Student: The target is a PadR family transcriptional regulator: MAKRKVSNMLALAVLSLLTERPMHPYEISSVMQMRQLSTVIKLNNSSLYSVMEALQREELIVPVETQREGRYPERTIYATTDAGRRELFDWLRMLLRKPVTEYTQFAAGLAFLSHLPPAEVTTLLEEQARYVREEISSIRAIIEKADHLGVDRLFLIEDRYSLTLLEARLTFVQQLIQEINDGTLTEMRDEQRIWKVTRPELASLGSDLEKGHDKTDDNPIRNDATSSR

The starting nanobody is: QVQLQESGGGLVQAGGSLRLSCAASGNSSFFLLMGWYRQAPGKERELVAGIYWNGGTKYADSVKGRFTISRDNAKNTVYLQMNSLKPEDTAVYYCAVIFYWSFRGRGLSDYWGQGTQVTVSS

Predicted complex (target, then binder):
Amino acid sequence: MAKRKVSNMLALAVLSLLTERPMHPYEISSVMQMRQLSTVIKLNNSSLYSVMEALQREELIVPVETQREGRYPERTIYATTDAGRRELFDWLRMLLRKPVTEYTQFAAGLAFLSHLPPAEVTTLLEEQARYVREEISSIRAIIEKADHLGVDRLFLIEDRYSLTLLEARLTFVQQLIQEINDGTLTEMRDEQRIWKVTRPELASLGSDLEKGHDKTDDNPIRNDATSSR
Amino acid sequence: QVQLQESGGGLVQAGGSLRLSCAASGNSSFFLLMGWYRQAPGKERELVAGIYWNGGTKYADSVKGRFTISRDNAKNTVYLQMNSLKPEDTAVYYCAVIFYWSFRGRGLSDYWGQGTQVTVSS
């Protein structure tokens, strides 16, 4: 796969906005703040101007009018070029055709959850489920209101996708909690407070090599011979 | 924030015409849909005509060919030209602006005018 000359996701947003209509950088910044792209794209004046400078250097955007009143540099209006529009369309085709691996923080939490006791894991996952239910309810309400207001279904696709992912997450989290609670996920010990796989009990079948010499540490006079422990 | 002021309603005979205006104050450059809804007594409010940010228009089936929505970007004003009016068009007409940014189910905001009465007599 050929690498893009300007590959920052902020550049995709800038190309999209300027293809809809020419804009002043201040307008672009305002729209970007409203879309809350902060988790993936650092949106600040330095980042926006840096991306726009790169796009202009690659001749993907061009200044088309400079506001003369006040002679403020930030009043220059930009538009996409033919090359800029072709780049936008090609980029969108790639994003829609070929999946890219995406990593979520929740998936990382799942990968390492065994560092916490099973009971704590289920408590935390129950909190996760509550947050997810709230978000599902919020998105459903927004979709229903938009539909009632006659907003075209085309503009609801991203929200429907997000809702689908959240519903799947809720289903998974609820199933995982059930598997921990009913013991079907994995073997546990000490009244299900310890994952046996990560902290096994020591075998006590006579003379293991690790027990070869019960010196001062492990040999209390205490009765290992008695039946009841 | 957006404030909307409607004007142009009134009483007209069937077959007549009216032009509604809706002046928006505030930043309307980021709206999704701006337009007109109507509510007749005992009925639910319905979309009559709307204009999207890119200039695309949408009309209720009952008004197609008779009503025309337009926008004057310089004045931040949306107009509804209503021709060939029928008694069934009698309602309170509301101007609305819809902001909808569908990232993670956020950003739906709707702003409404106070309404203007349109009455079509037979």

Where do they meet?

Tutor: Mostly along target helices. Numbering each chain sequentially, without an antibody scheme, the nanobody covers the target's hydrophobic Met34, Ile142, Leu149, Val151 and Phe155, alongside its charged Arg35, Lys145, Glu158 and Asp159. All structures and binding outcomes here are computed, not measured. For each mutation, the changed residue is the nanobody's and its partners are the target's.

Student: Phe30 rests on Val31 and Met34, Leu33 grazes Leu149, and Asp110 forms a salt bridge with Lys145. Do Phe30→Lys, Leu33→Ile and Asp110→Phe cost us any binding?

Tutor: Yes, predicted binding falls sharply. No reliable pose emerges, so blaming lost packing or charge pairing is only a guess.

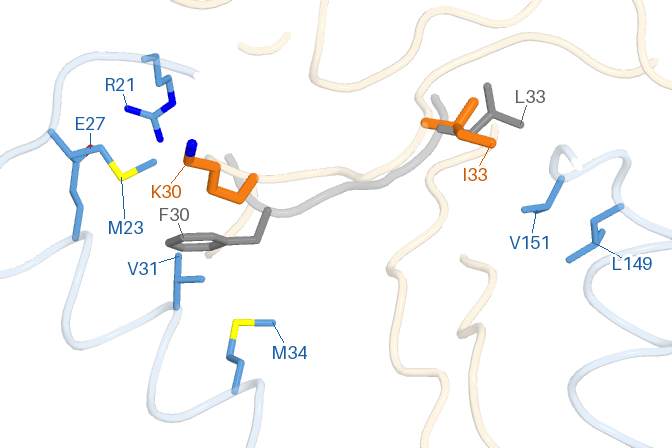
Phe30→Lys and Leu33→Ile are overlaid on the earlier pose, with old side chains gray, new ones orange, and target residues, including Val31, Met34 and Leu149, blue. These views use one predicted model apiece and draw its polar contacts as dashes; some don't hold up in repeat predictions, and the text doesn't count them.

Student: Binder Trp53 hydrogen-bonds to Glu20 and touches Phe155, while Ile98 meets Leu149. True or false: Phe30→Gly, Trp53→Phe and Ile98→Leu strengthen binding.

Tutor: True, predicted binding improves, and this becomes the baseline. Gly30 makes little contact, Phe53 lies against Glu20, Arg35 and Phe155, and Leu98 keeps Leu149. The pose shifts, bringing binder Leu47 onto target Gly150. Smaller side chains may allow a better fit, though no mutation is isolated.

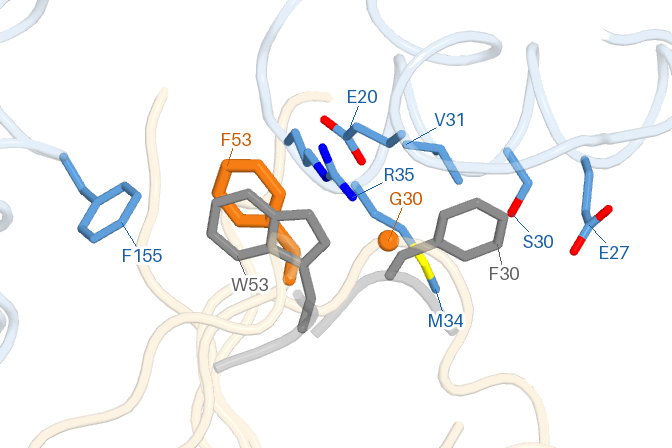
Phe30→Gly and Trp53→Phe appear with target Glu20, Met34, Arg35 and Phe155.

Student: Binder Tyr100 now touches Arg35, Gln36 and Leu156 and bonds to the Met34 and Phe155 backbones, while Trp101 skims Gln33, Met34 and Gln36. Will Phe53→Tyr, Tyr100→Lys and Trp101→Arg engage the target more strongly?

Tutor: Yes, more strongly in the prediction, and all three carry forward. Tyr53 keeps the same partners, Lys100 forms salt bridges with Glu158 and Asp159, and Arg101 lies against Met34 and Gln36, pairing backbones with Met34. Matching the acidic patch plausibly helps, but the credit is shared.

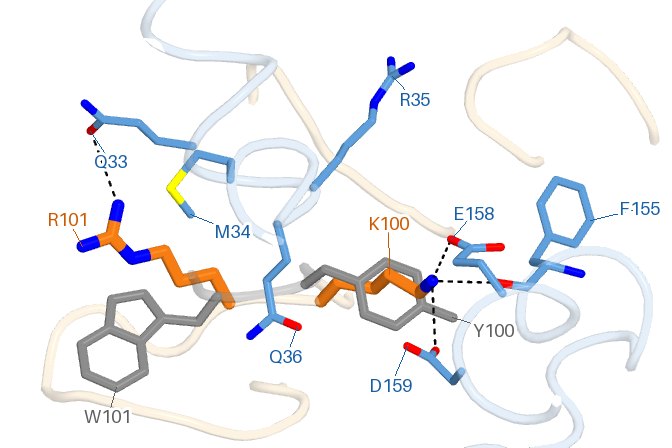
Tyr100→Lys and Trp101→Arg appear with target Met34, Gln36, Glu158 and Asp159.

Student: Binder Leu108 touches Lys145 and Ala146, its backbone bonding to Lys145. I'm curious whether Leu108→Gln holds the target more firmly than the baseline.

Tutor: Yes, more firmly as modelled, making it the new baseline. Gln108 has no lasting contact, but binder Phe103 gains Ile142, and the Ser102 and Lys100 backbones bond to target Lys145 and Met34, respectively. Removing leucine may let this loop, CDR3, settle better.

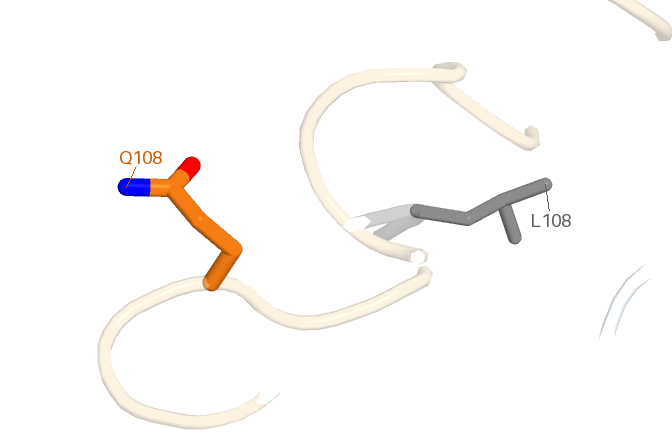
Leu108→Gln is shown with the old binder overlaid on the new pose.

Student: Binder Gly30 and Phe31 brush Arg35, while Tyr52 touches Phe155 and bonds to Asp152's backbone. Should Gly30→Asn, Phe31→Tyr and Tyr52→Met be avoided?

Tutor: Yes, together they greatly reduce predicted binding. Methionine lacks tyrosine's ring and hydroxyl, but without a dependable pose the cause is uncertain.

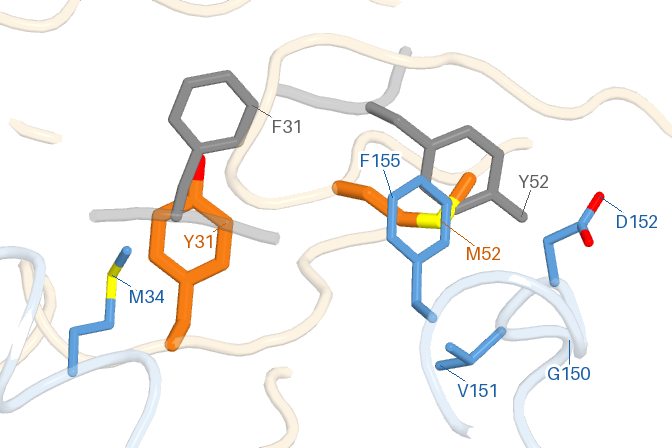
Tyr52→Met and Phe31→Tyr appear with target Met34, Asp152 and Phe155.

Student: Binder Leu32 touches Val151 and Phe155, Arg101 holds Met34, and Phe103 nestles among Ile142, Lys145, Ala146, Leu149 and Val151. Do Leu32→Ser, Arg101→Leu and Phe103→Gly cost us anything?

Tutor: Yes, much predicted binding is lost. The pose moves and Leu101 meets Phe155, while Ser32 and Gly103 hardly reach the target. Stripping away hydrophobic packing probably hurts.

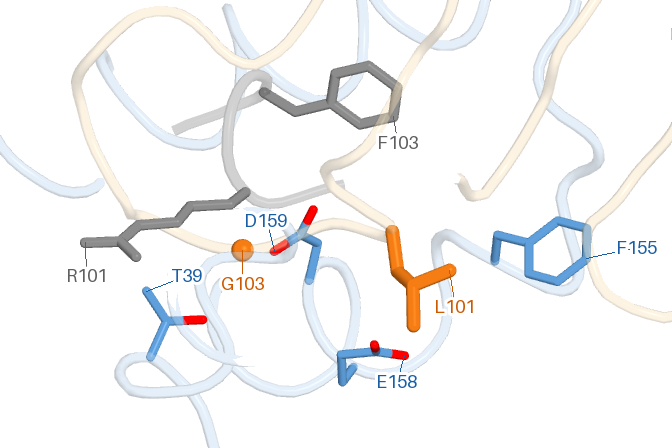
Phe103→Gly and Arg101→Leu appear near target Phe155, Glu158 and Asp159, with the old binder overlaid on the new pose.

Student: Binder Asp110 still pairs with Lys145. True or false: Asp110→Tyr strengthens binding.

Tutor: False; predicted binding weakens. Tyr110 reaches Leu149, but the salt bridge goes, as does binder Ser102's bond to Lys145. Added packing apparently cannot replace that charge pairing.

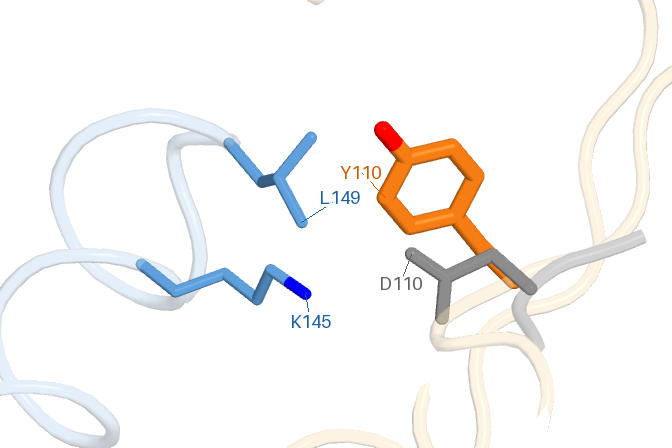
Asp110→Tyr appears with target Lys145 and Leu149.

Student: Binder Asn54 leans on Phe155. Will Asn54→Leu engage the target more strongly?

Tutor: No, about as strongly by prediction, so asparagine stays. Leu54 also touches Phe155, suggesting that extra hydrophobicity adds little here.

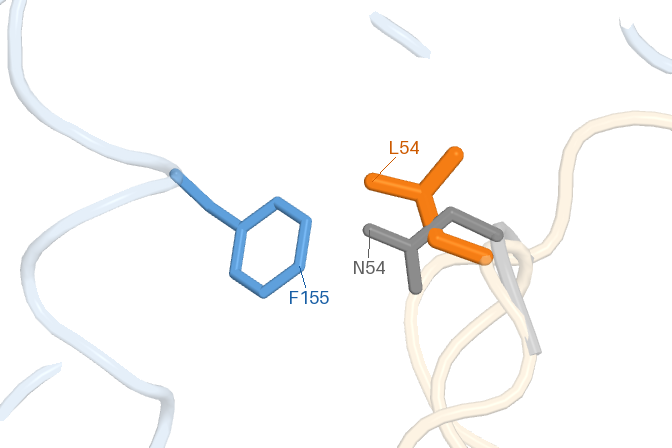
Asn54→Leu appears beside target Phe155.

Student: Binder Tyr53 touches Arg35 and Phe155, Ser102 bonds to Lys145, and Arg104 bonds to Gln36 and touches Ile142. I wonder whether Tyr53→Arg, Ser102→Tyr and Arg104→Lys hold the target more firmly.

Tutor: No, far less firmly in the model. Arg53 sits near the likewise positive Arg35, Tyr102 meets Gln36, and Lys104 merely grazes Glu135. Backbone bonds to target Met34 also vanish. Repulsion and a disturbed CDR3 could both contribute.

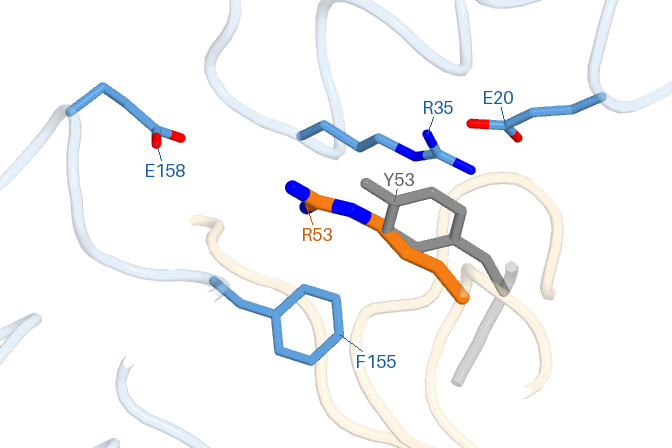
Tyr53→Arg appears with target Glu20, Arg35, Phe155 and Glu158.

Student: Binder Gly30 and Phe31 still skim Arg35, and Tyr52 bonds to Asp152. Should Gly30→Ser, Phe31→Asn and Tyr52→Asn be avoided?

Tutor: Yes, computed binding drops steeply for the set. The pose shifts, with Ser30 scarcely in contact and Asn31 lacking a steady partner. Asn52 keeps Phe155 but loses the Asp152 bond, perhaps because it is too short.

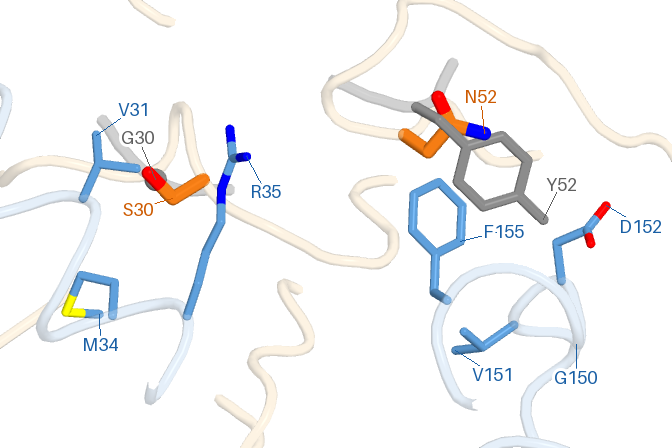
Tyr52→Asn and Gly30→Ser appear with target Met34, Arg35, Asp152 and Phe155.

Student: Binder Ser29 hydrogen-bonds to Glu27. Does Ser29→Phe, combined with Gly30→Tyr and Tyr52→Trp, cost us binding?

Tutor: Yes, the predicted loss is large. Phe29 only brushes Arg21 and Arg35, Tyr30 covers target Ser30, Val31 and Met34, and Trp52 covers Val151, Asp152 and Phe155. The hydrogen bonds to Glu27 and Asp152 disappear, and added bulk seems a poor substitute.

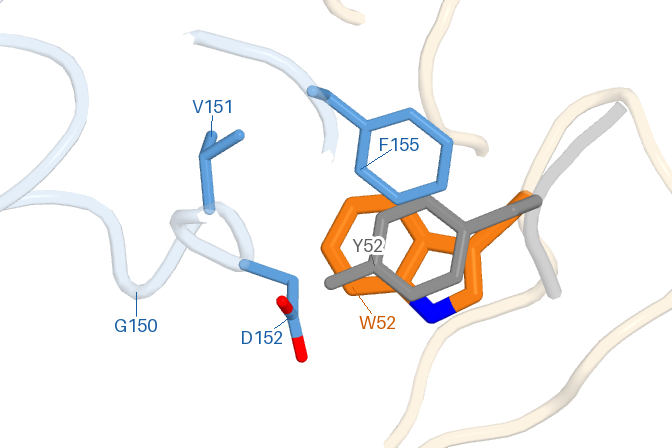
Tyr52→Trp appears with target Val151, Asp152 and Phe155.

Student: Binder Gly30 makes little contact, Phe103 spans the Ile142 to Val151 patch, and Asp110 pairs with Lys145. True or false: Gly30→Tyr, Phe103→Ile and Asp110→His strengthen binding.

Tutor: False; modelled binding gets much weaker. Tyr30 again meets Met34, but Ile103 retains only Ile142 and Ala146, and His110 trades the salt bridge for Leu149. Both losses may matter.

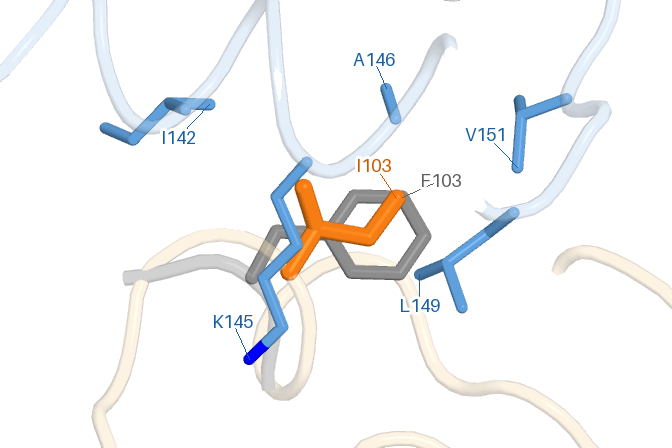
Phe103→Ile appears with target Ile142, Ala146, Leu149 and Val151.

Student: Binder Leu98 rests on Leu149. Will Leu98→Tyr engage the target more strongly?

Tutor: No, less strongly as predicted. Tyr98 adds Lys145, Ala146 and Val151, yet binder Ser29 loses Glu27, Leu32 loses Val151, and Lys100 loses its Met34 bond. The larger ring may push its neighbours out of place.

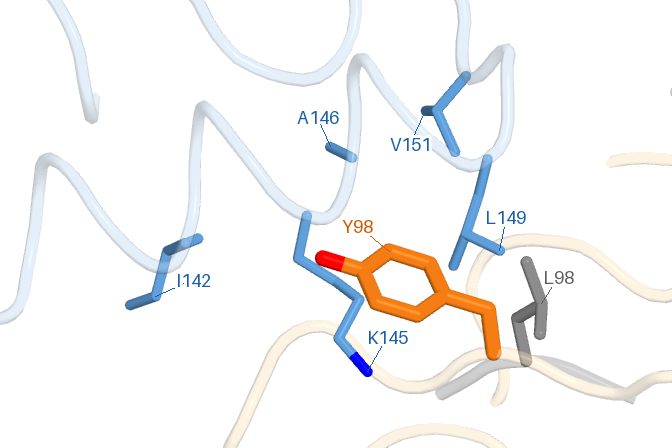
Leu98→Tyr appears with target Lys145, Ala146, Leu149 and Val151.

Student: Binder Ser29 bonds to Glu27, Tyr53 touches Arg35 and Phe155, and Phe99 touches Met34. I'm curious whether Ser29→Phe, Tyr53→Thr and Phe99→Tyr give a firmer hold.

Tutor: No, the predicted hold is far weaker. Phe29 lies against Tyr26, Glu27 and Ser30 without the hydrogen bond, Thr53 bonds to Arg35 but leaves Phe155, and Tyr99 keeps Met34. The losses at binder positions 29 and 53 are plausible causes.

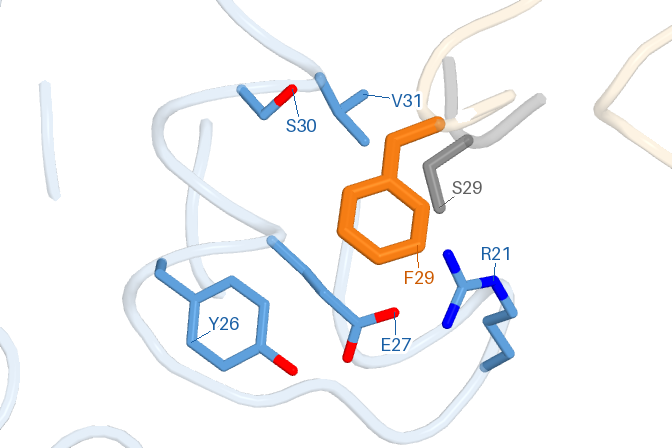
Ser29→Phe appears with target Tyr26, Glu27 and Ser30.

Student: Binder Phe31 grazes Arg35, while Tyr52 and Lys58 bond to the Asp152 and Gly150 backbones, respectively. Should Phe31→Tyr, Tyr52→Phe and Lys58→Asn be avoided?

Tutor: Yes, predicted binding drops. Tyr31 still grazes Arg35, Phe52 lies against Val151, Asp152 and Phe155, and Asn58 hardly reaches Gly150. Losing both hydrogen bonds is the likely cost.

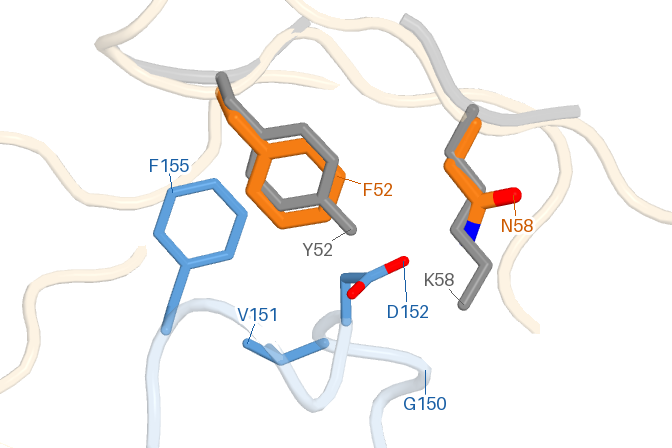
Tyr52→Phe and Lys58→Asn appear with target Gly150, Asp152 and Phe155.

Student: Which design comes out best?

Tutor: The baseline from the fourth trial, carrying Phe30→Gly, Trp53→Tyr, Ile98→Leu, Tyr100→Lys, Trp101→Arg and Leu108→Gln. It is predicted to bind far better than the start, with a confidently modelled interface: QVQLQESGGGLVQAGGSLRLSCAASGNSSGFLLMGWYRQAPGKERELVAGIYYNGGTKYADSVKGRFTISRDNAKNTVYLQMNSLKPEDTAVYYCAVLFKRSFRGRGQSDYWGQGTQVTVSS

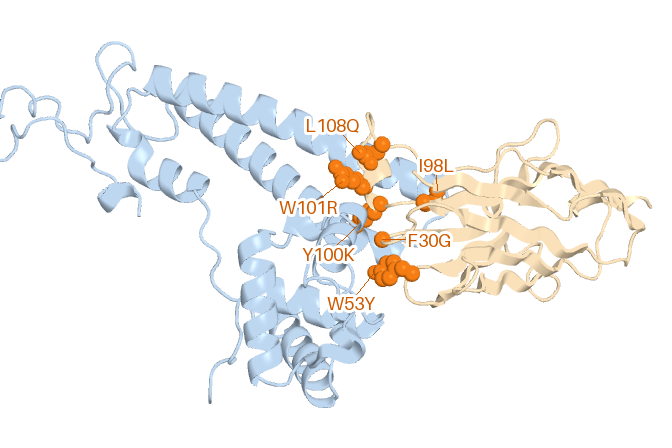
The whole complex shows the target in pale blue and the binder in pale orange, with side chains changed from the start as orange spheres.

Student: What does this target want from a binder?

Tutor: The predictions favor hydrophobic cover: binder Phe103 across target Ile142, Ala146, Leu149 and Val151; Leu98, Tyr37 and Trp112 on target Leu149; and Leu32, Tyr52 and Tyr53 around target Phe155. They also favor complementary charges, with Lys100 facing target Glu158 and Asp159, and Asp110 facing target Lys145. Hydrogen bonds from binder Ser29, Tyr52, Lys58 and the CDR3 backbone complete the interface.

They disfavor losing the Asp110 salt bridge or enlarging Leu98 to tyrosine. More tentatively, since these mutations come in groups, they argue against shrinking Phe103, replacing Tyr52, putting bulky rings at binder positions 29 and 30, or placing a positive residue at 53 beside target Arg35.